A nanobody against a DUF1844 domain-containing protein

The nanobody covers a largely helical surface of a DUF1844 domain-containing protein from Myxococcota. Leucines, serines and threonines line the helices, and the site extends onto a stretch near the N-terminus and a proline-rich loop.

The target sequence is: MAEQSVALGPVDFSTHVLSLASTALIAIGKMPAPDGEPHPVDLETGRHLIDVLGMLEVKTKGNLDEAESKLLGSLIYDLRVAFVDAQKTHGAT

The starting nanobody is: QLQLVESGGGLVQAGGSMRLSCAASRNLRYWPMGWHRQAPGKQRELVAKIIYDLTDYADSVKGRFTISRDNTKNTVYLQMNSLKVEDTAVYYCAADFLMYAATYWGQGTQVTVSS

In silico complex, binder last:
């Protein structure tokens, strides 16, 4: 049995944007939530989180190192592809 | 419920190598993952982390330890080479879900390096 506890390392940009990306994937039904419980697909929340990452990319331009910039770009690309697929599976009505 | 199970610990002579495994009950590609260690009487310290494809290491292990991930097996590894007595510790696998201030820990595996 795994036990949950709080243990936080230093704040860093890469960890934060990856956490936003995973939250978006959960919202659009592409990743299970940590608690293992089913959650309704929420495409609106997913789109919002993807837009937040896009806004962060703009606001941080010129202020990220190469690894951070590549990560953020890769995550945004992955999420946009996943969102289109989620629309096909869960979209409308 | 997320489950993390470490394996691969044990006794090894100084200068030797050992590989730790952390099997997850689900794909954790989009989760920050890491290995921590705690020696007797010391604070738990981060040893290595993997964030998507990015890796980073504590200075004390750079060049000797390598973290990697096999997403097809939902497993994160810690390859430990050129082991030193100072590397003796309980090693813990961790997965962070920072948006909810939650860290999920395995139960730990003992690594003992003898001279």
């Amino acid at each position: 049995m795994a036990e949950q506890s709080v243990a936080l390392g230093p704040v860093d940009f890469s960890t934060h944007v990856l956490s936003l990306a995973s939250t978006a994937l959960i919202a659009i039904g592409k990743m299970p939530a940590p608690d293992g419980e089913p959650h309704p697909v929420d495409l609106e929340t997913g789109r919002h989180l993807i837009d937040v990452l896009g806004m962060l990319e703009v606001k941080t331009k010129g202020n990220l190192d190469e690894a951070e910039s590549k990560l953020l770009g890769s995550l945004i690309y992955d999420l946009r592809v996943a969102f289109v697929d989620a629309q096909k599976t869960h979209g409308a009505t | 419920q997320l489950q993390l199970v470490e394996s691969g610990g044990g006794l090894v002579q100084a200068g030797g190598s050992m590989r730790l495994s952390c099997a997850a009950s689900r794909n954790l590609r989009y989760w920050p993952m890491g290995w921590h260690r705690q020696a007797p009487g010391k604070q738990r310290e981060l040893v290595a982390k993997i964030i998507y494809d990015l890796t980073d290491y504590a200075d004390s292990v750079k060049g000797r330890f390598t973290i990697s991930r096999d997403n097809t097996k939902n497993t994160v590894y810690l390859q430990m080479n050129s082991l030193k007595v100072e590397d003796t510790a309980v090693y813990y696998c961790a997965a962070d879900f920072l948006m909810y201030a939650a860290t999920y820990w395995g139960q730990g595996t003992q690594v003992t390096v003898s001279s």

All structures and binding outcomes here come from a model, and none has been measured. Numbering is sequential along each chain and follows no antibody scheme.

At the start, the binder's CDR1 and CDR2 lie across the helices around target L18 and L71, while CDR1 and CDR3 both reach the loop around target P34. Each candidate mutates the incumbent, the best binder design so far, and is compared with it.

1. R29Q, in CDR1, leaves predicted binding about the same. The arginine only grazes target D78, and the glutamine finds no lasting partner, so there seems to be little to lose by removing the charge. The starting design remains the incumbent.

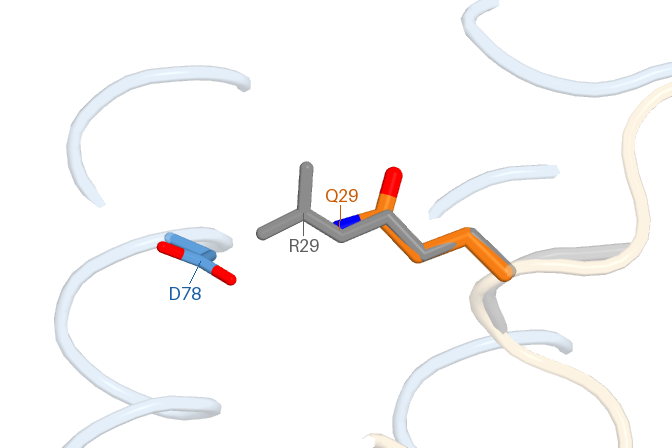
R29Q beside target D78, with the old side chain in gray, the new one in orange and target residues in blue. Dashes in these pictures mark polar contacts in a single prediction; only those that persist from model to model count as bonds in the text.

2. L54W, in CDR2, is predicted to impair binding severely. The leucine rests against target A67 and L71, whereas the model cannot place the tryptophan variant with confidence. The indole may be too bulky for this spot on the helix, though there is no reliable structure to confirm it.

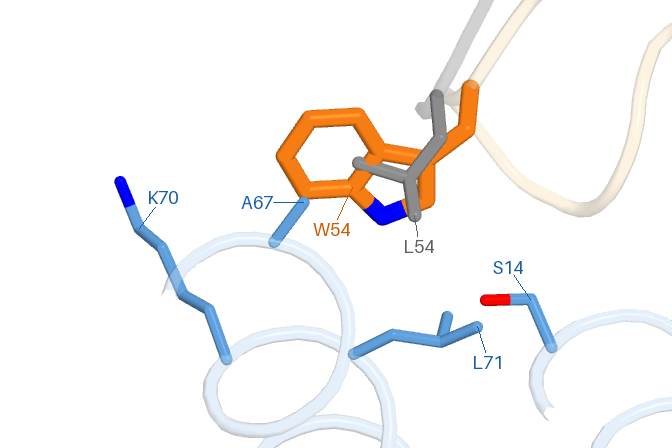
L54W with target S14, A67, K70 and L71.

3. With W31V in CDR1, the nanobody is far more likely to bind, by the model. The tryptophan lies against target M31 and P34, while the valine only brushes target L18 and M31. Elsewhere, binder F97 gains target M31, binder Q1 reaches target D35, and binder T103 makes a backbone hydrogen bond with target E3, although binder Y30 and L54 lose some packing. The large ring may have kept its neighbours from seating well. This candidate becomes the incumbent.

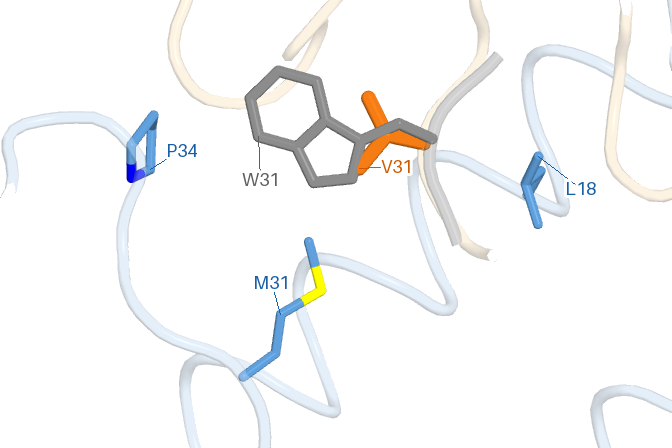
W31V among target L18, M31 and P34.

4. D96V, in CDR3, is predicted to improve binding. The aspartate hardly engages target V6 and A7, but the valine packs against target L8. A nonpolar side chain plausibly suits this greasy stretch better than a carboxylate, which is costly to take out of water. Binder Q1 loses target D35, and binder T103 its hydrogen bonds to target E3 and S5. The incumbent now carries W31V/D96V.

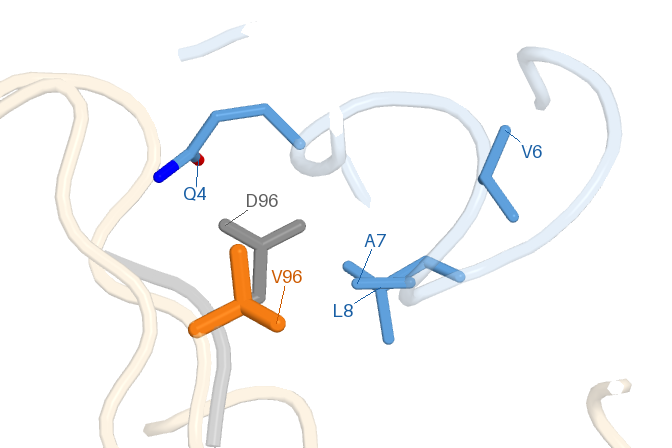
D96V alongside target Q4, V6, A7 and L8.

5. The CDR2 pair Y52V/D56Y makes binding less likely, by the model. Binder V52 keeps the tyrosine's contacts with target L18 and L71 but loses target L75 and the hydrogen bond to target D78. Binder Y56 gains a hydrogen bond to target S14, where the aspartate had no stable contact. The losses probably outweigh that gain, though this candidate cannot separate the mutations.

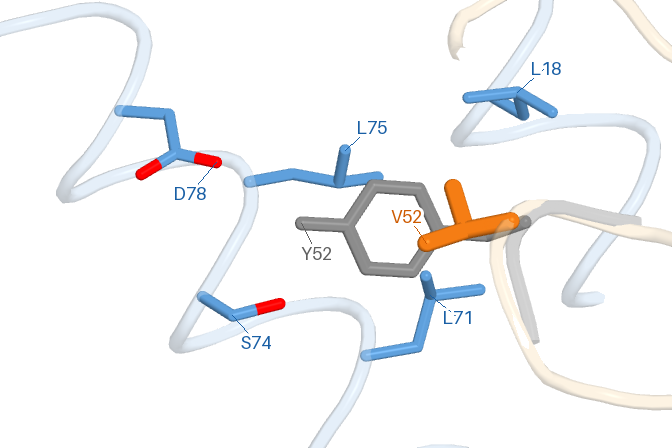
Y52V with target L18, L71, S74, L75 and D78.

6. For Y30G, in CDR1, the prediction is greatly impaired binding. The tyrosine lies across target L18, S22, L25 and L75 and hydrogen-bonds to target D78. Glycine offers only a backbone hydrogen bond to target S22. Removing the ring presumably leaves a hollow between the helices, and may also loosen CDR1.

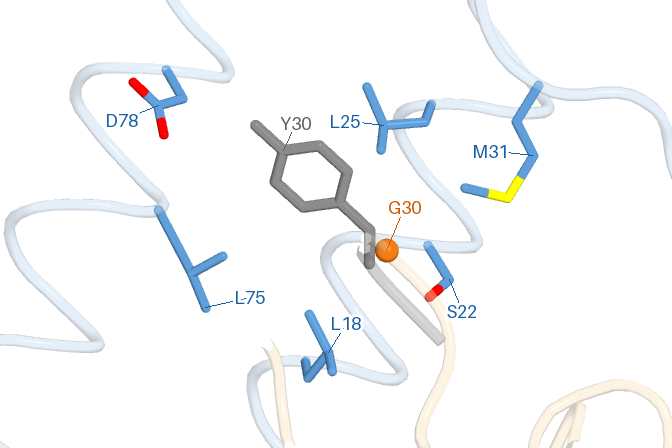
Y30G against target L18, S22, L25, L75 and D78.

7. L98D, in CDR3, makes little difference to predicted binding. The leucine sits on target S19, and the aspartate just skims target T15 and S19, while binder K49 picks up target L8. These small polar neighbours probably let a charge stay hydrated. The mutation is not carried forward.

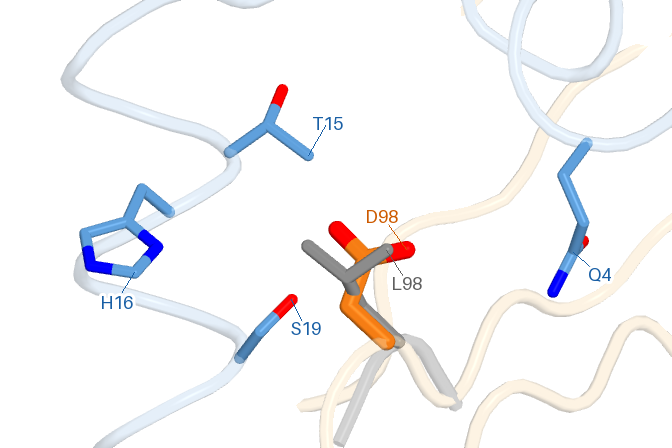
L98D near target Q4, T15, H16 and S19.

8. Y30H/A102L, spanning CDR1 and CDR3, is predicted to impair binding. Histidine keeps target L18, S22 and L25 but loses target L75 and D78. At binder position 102, a backbone hydrogen bond to target Q4 gives way to packing against target P34. The histidine's shorter reach is a plausible cause, but the leucine's share is unknown.

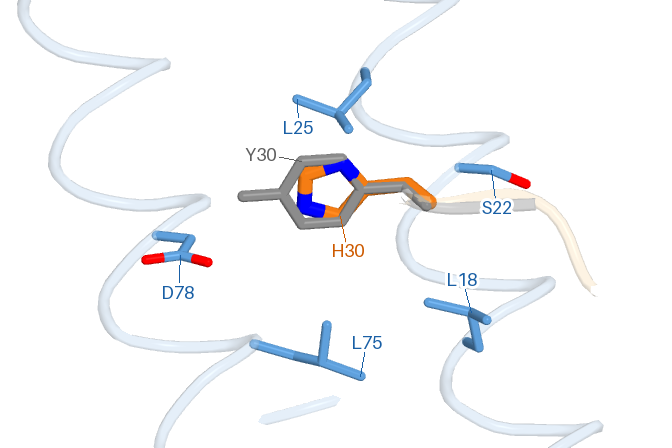
Y30H with target L18, S22, L25, L75 and D78.

9. With Y104K, at the end of CDR3, the design is about as likely to bind as the incumbent, by the model. Like the tyrosine, the lysine lies against target P34 and hydrogen-bonds to its backbone, so the ring appears dispensable. Binder R26 loses its bond to target A33 and binder F97 loses target M31, at no evident net cost. The incumbent stands.

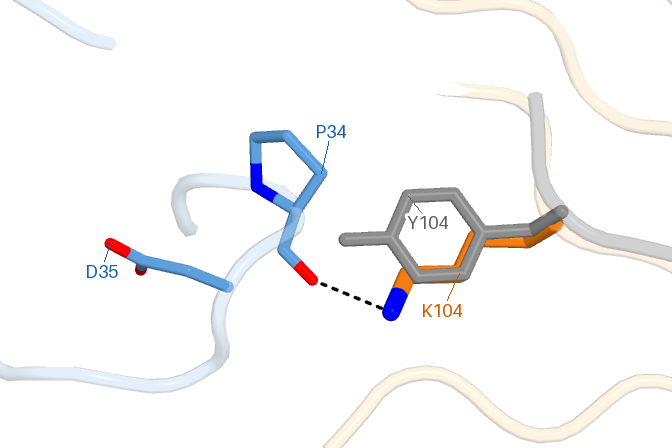
Y104K beside target P34 and D35.

10. P32S/V96D, in CDR1 and CDR3, is much less likely to bind, by the model. Binder P32 nestles against target L8, T15 and L18, whereas serine only grazes that last leucine. The restored aspartate loses the valine's hold on target L8, and binder framework residues H36 and L46 let go of target A7 and L8. The target's N-terminal stretch seems to come loose. Reversing D96V probably explains part of the drop, and the serine's own effect is not isolated.

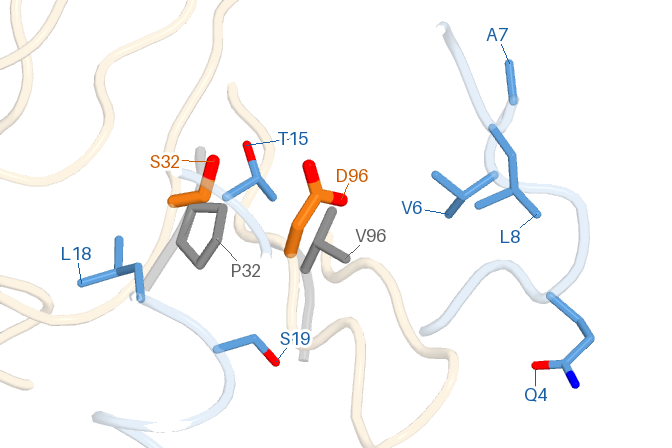
P32S/V96D with target V6, A7, L8, T15 and L18.

11. I51F/Y100R, in CDR2 and CDR3, is predicted to impair binding sharply. Binder I51 touches target S14, T15 and L18, and phenylalanine retains only the serine. Binder R100 keeps the tyrosine's contact with target P34 and adds a salt bridge to target D35, but gives up target I26. Both sites lose hydrophobic packing, so either could be responsible.

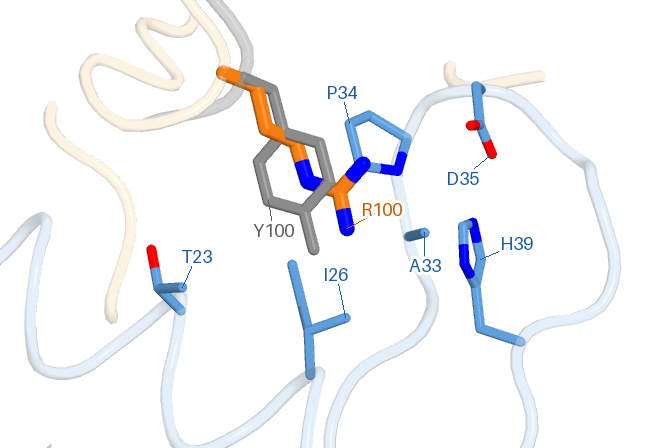
Y100R among target T23, I26, P34 and D35.

12. Predicted binding is essentially unchanged by Y104H in CDR3. The histidine makes no persistent contact, so the tyrosine's packing and hydrogen bond at target P34 both disappear, and binder F97 again loses target M31. This suggests that those interactions contribute little in the incumbent, which stays as it is.

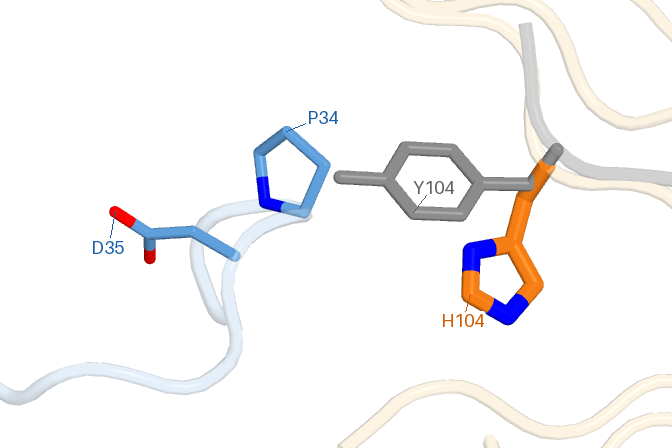
Y104H near target P34 and D35.

13. F97I, in CDR3, leaves the nanobody less likely to bind, by the model. The phenylalanine spans target I26, M31 and P34, linking helix and loop, while isoleucine reaches only the proline. Since target M31 is lost harmlessly in other candidates, the missing contact with target I26 is the likelier explanation.

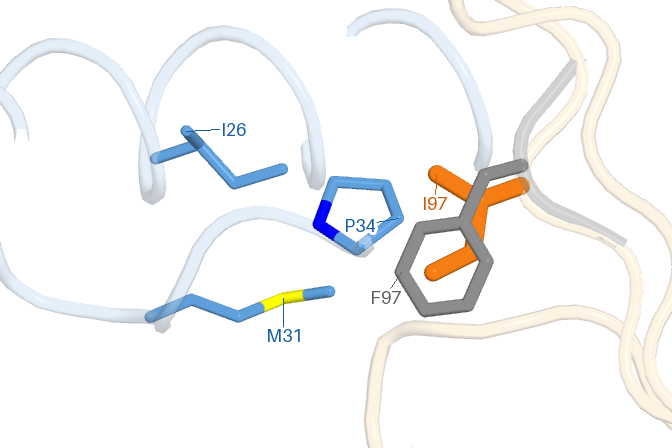
F97I with target I26, M31 and P34.

14. Y30I, in CDR1, is predicted to impair binding heavily. Isoleucine still meets target L18, S22 and L25, and even adds target A21 and M31, but it loses target L75 and the hydrogen bond to target D78. Glycine and histidine lose these same partners. Hydrophobic contact alone apparently cannot replace a long, flat ring tipped with a hydroxyl.

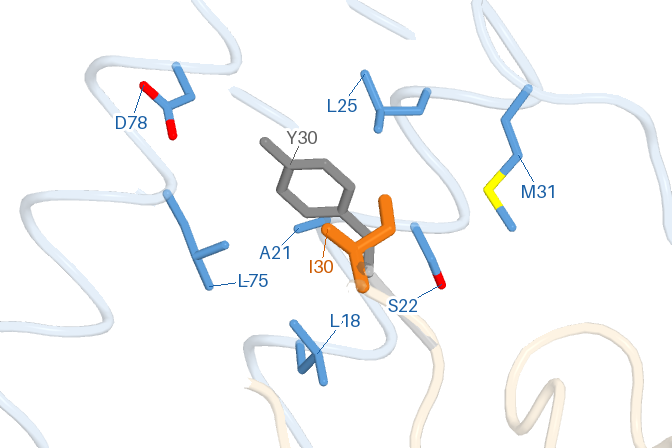
Y30I among target L18, A21, S22, L25, M31, L75 and D78.

15. By the model, Y52E in CDR2 makes binding less likely. Glutamate keeps target L71, abandons target L18 and L75, and puts a negative charge near target D78, where the tyrosine made a hydrogen bond. Lost packing and repulsion probably both count, and a new salt bridge from binder R29 to target D78 does not make up for them.

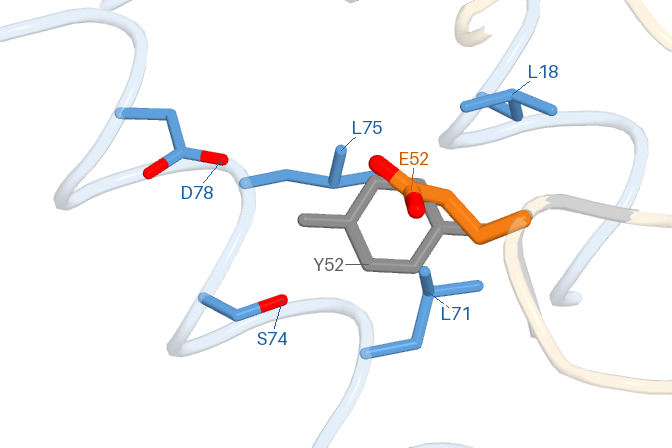
Y52E facing target L18, L71, S74, L75 and D78.

16. The CDR3 pair F97L/Y100V is predicted to impair binding by a wide margin. In the incumbent, both rings press against target I26 and P34, and binder F97 also meets target M31. The variant has no dependable modelled arrangement, so its contacts are unknown. Two smaller side chains may simply fail to fill the space between helix and loop.

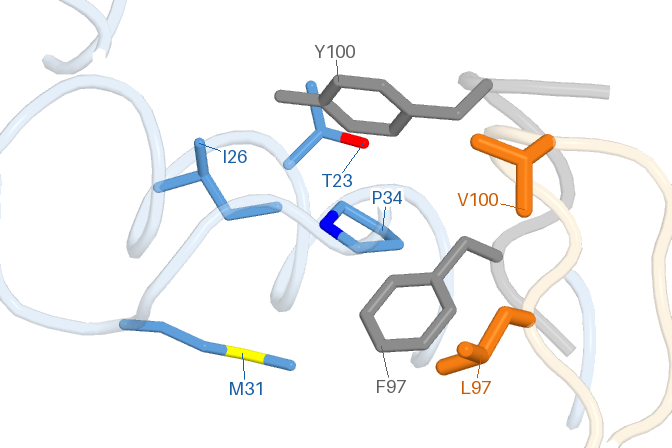
F97L/Y100V with target T23, I26, M31 and P34.

17. Y52V on its own is less likely to bind, by the model. As in candidate 5, this CDR2 valine holds target L18 and L71 but misses target L75 and D78, and binder Y30 slips off target S22. The mutation is therefore harmful without D56Y. With both valine and glutamate falling short, the tyrosine's reach and hydrogen bond seem to be what matters.

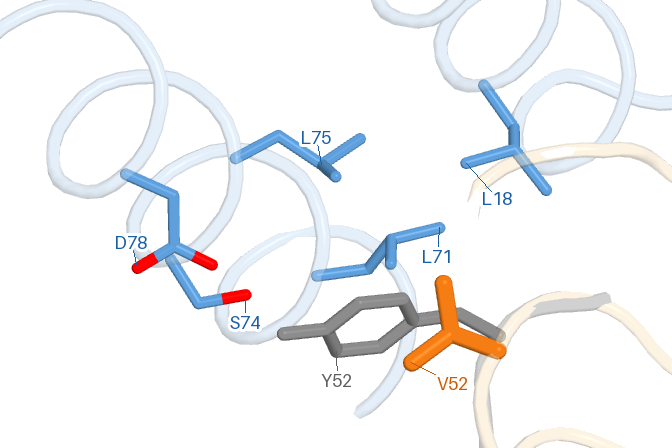
Y52V against target L18, L71, S74, L75 and D78.

18. R26Y/I51R, in CDR1 and CDR2, leaves predicted binding roughly level. Binder Y26 stays on target P32 and hydrogen-bonds to its backbone, where the arginine bonded to target A33. Binder R51 loses target S14, keeps target T15 and L18, and forms a salt bridge with target D12. Its aliphatic stem may stand in for isoleucine, although the two mutations could also offset each other. Neither is kept.

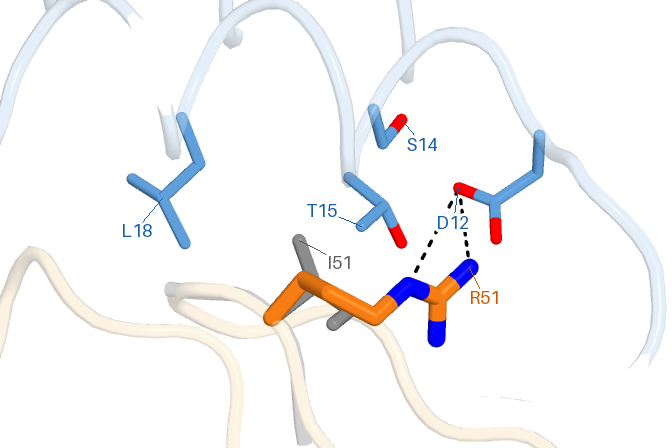
I51R with target D12, S14, T15 and L18.

19. R26F/Y104R, in CDR1 and CDR3, is predicted to improve binding. Binder F26 keeps the packing against target P32 but drops the hydrogen bond to target A33, and binder R104 preserves both of the tyrosine's interactions with target P34. The new contacts come from the nanobody's N-terminus: binder Q1 makes a backbone hydrogen bond with target D35, and binder L2 settles on target P32 and A33. That closer fit may explain the gain, which cannot be assigned to either mutation alone. Both are kept.

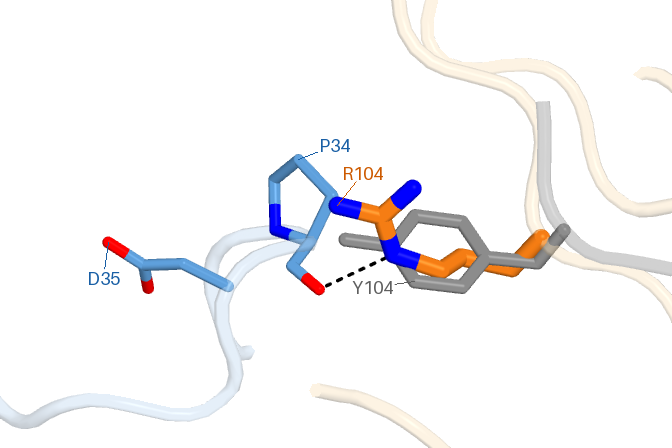
Y104R beside target P34 and D35.

The best design of the series is candidate 19, which carries R26F/W31V/D96V/Y104R. By the model, it is far more likely to bind than the start, and its interface is predicted with confidence.

Its sequence is: QLQLVESGGGLVQAGGSMRLSCAASFNLRYVPMGWHRQAPGKQRELVAKIIYDLTDYADSVKGRFTISRDNTKNTVYLQMNSLKVEDTAVYYCAAVFLMYAATRWGQGTQVTVSS

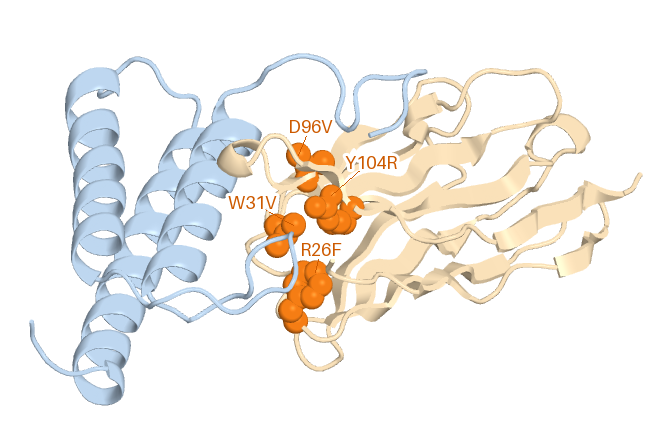
The whole final complex, with the target in pale blue, the binder in pale orange and the side chains that differ from the start as orange spheres.

On this target, the predictions favor tyrosines at binder positions 30 and 52, where they cover the leucines around target L18 and L75 and both hydrogen-bond to target D78. They also favor aromatic rings against target I26 and P34, clearly at binder position 97 and probably at 100, which changes only in paired mutations. A compact valine is preferred to tryptophan at binder position 31, and a nonpolar valine to aspartate at 96, beside target L8. Binder P32 is best left in place on the available evidence, and binder F26 and R104 are favored as a pair along the proline-rich loop.

Binder positions 29, 98 and 104 tolerate the polar or charged single replacements tried. The changes to avoid, as modelled, are tryptophan at binder position 31 or 54, an acid at 52 or 96, and smaller side chains in place of the rings at 30, 52 and 97.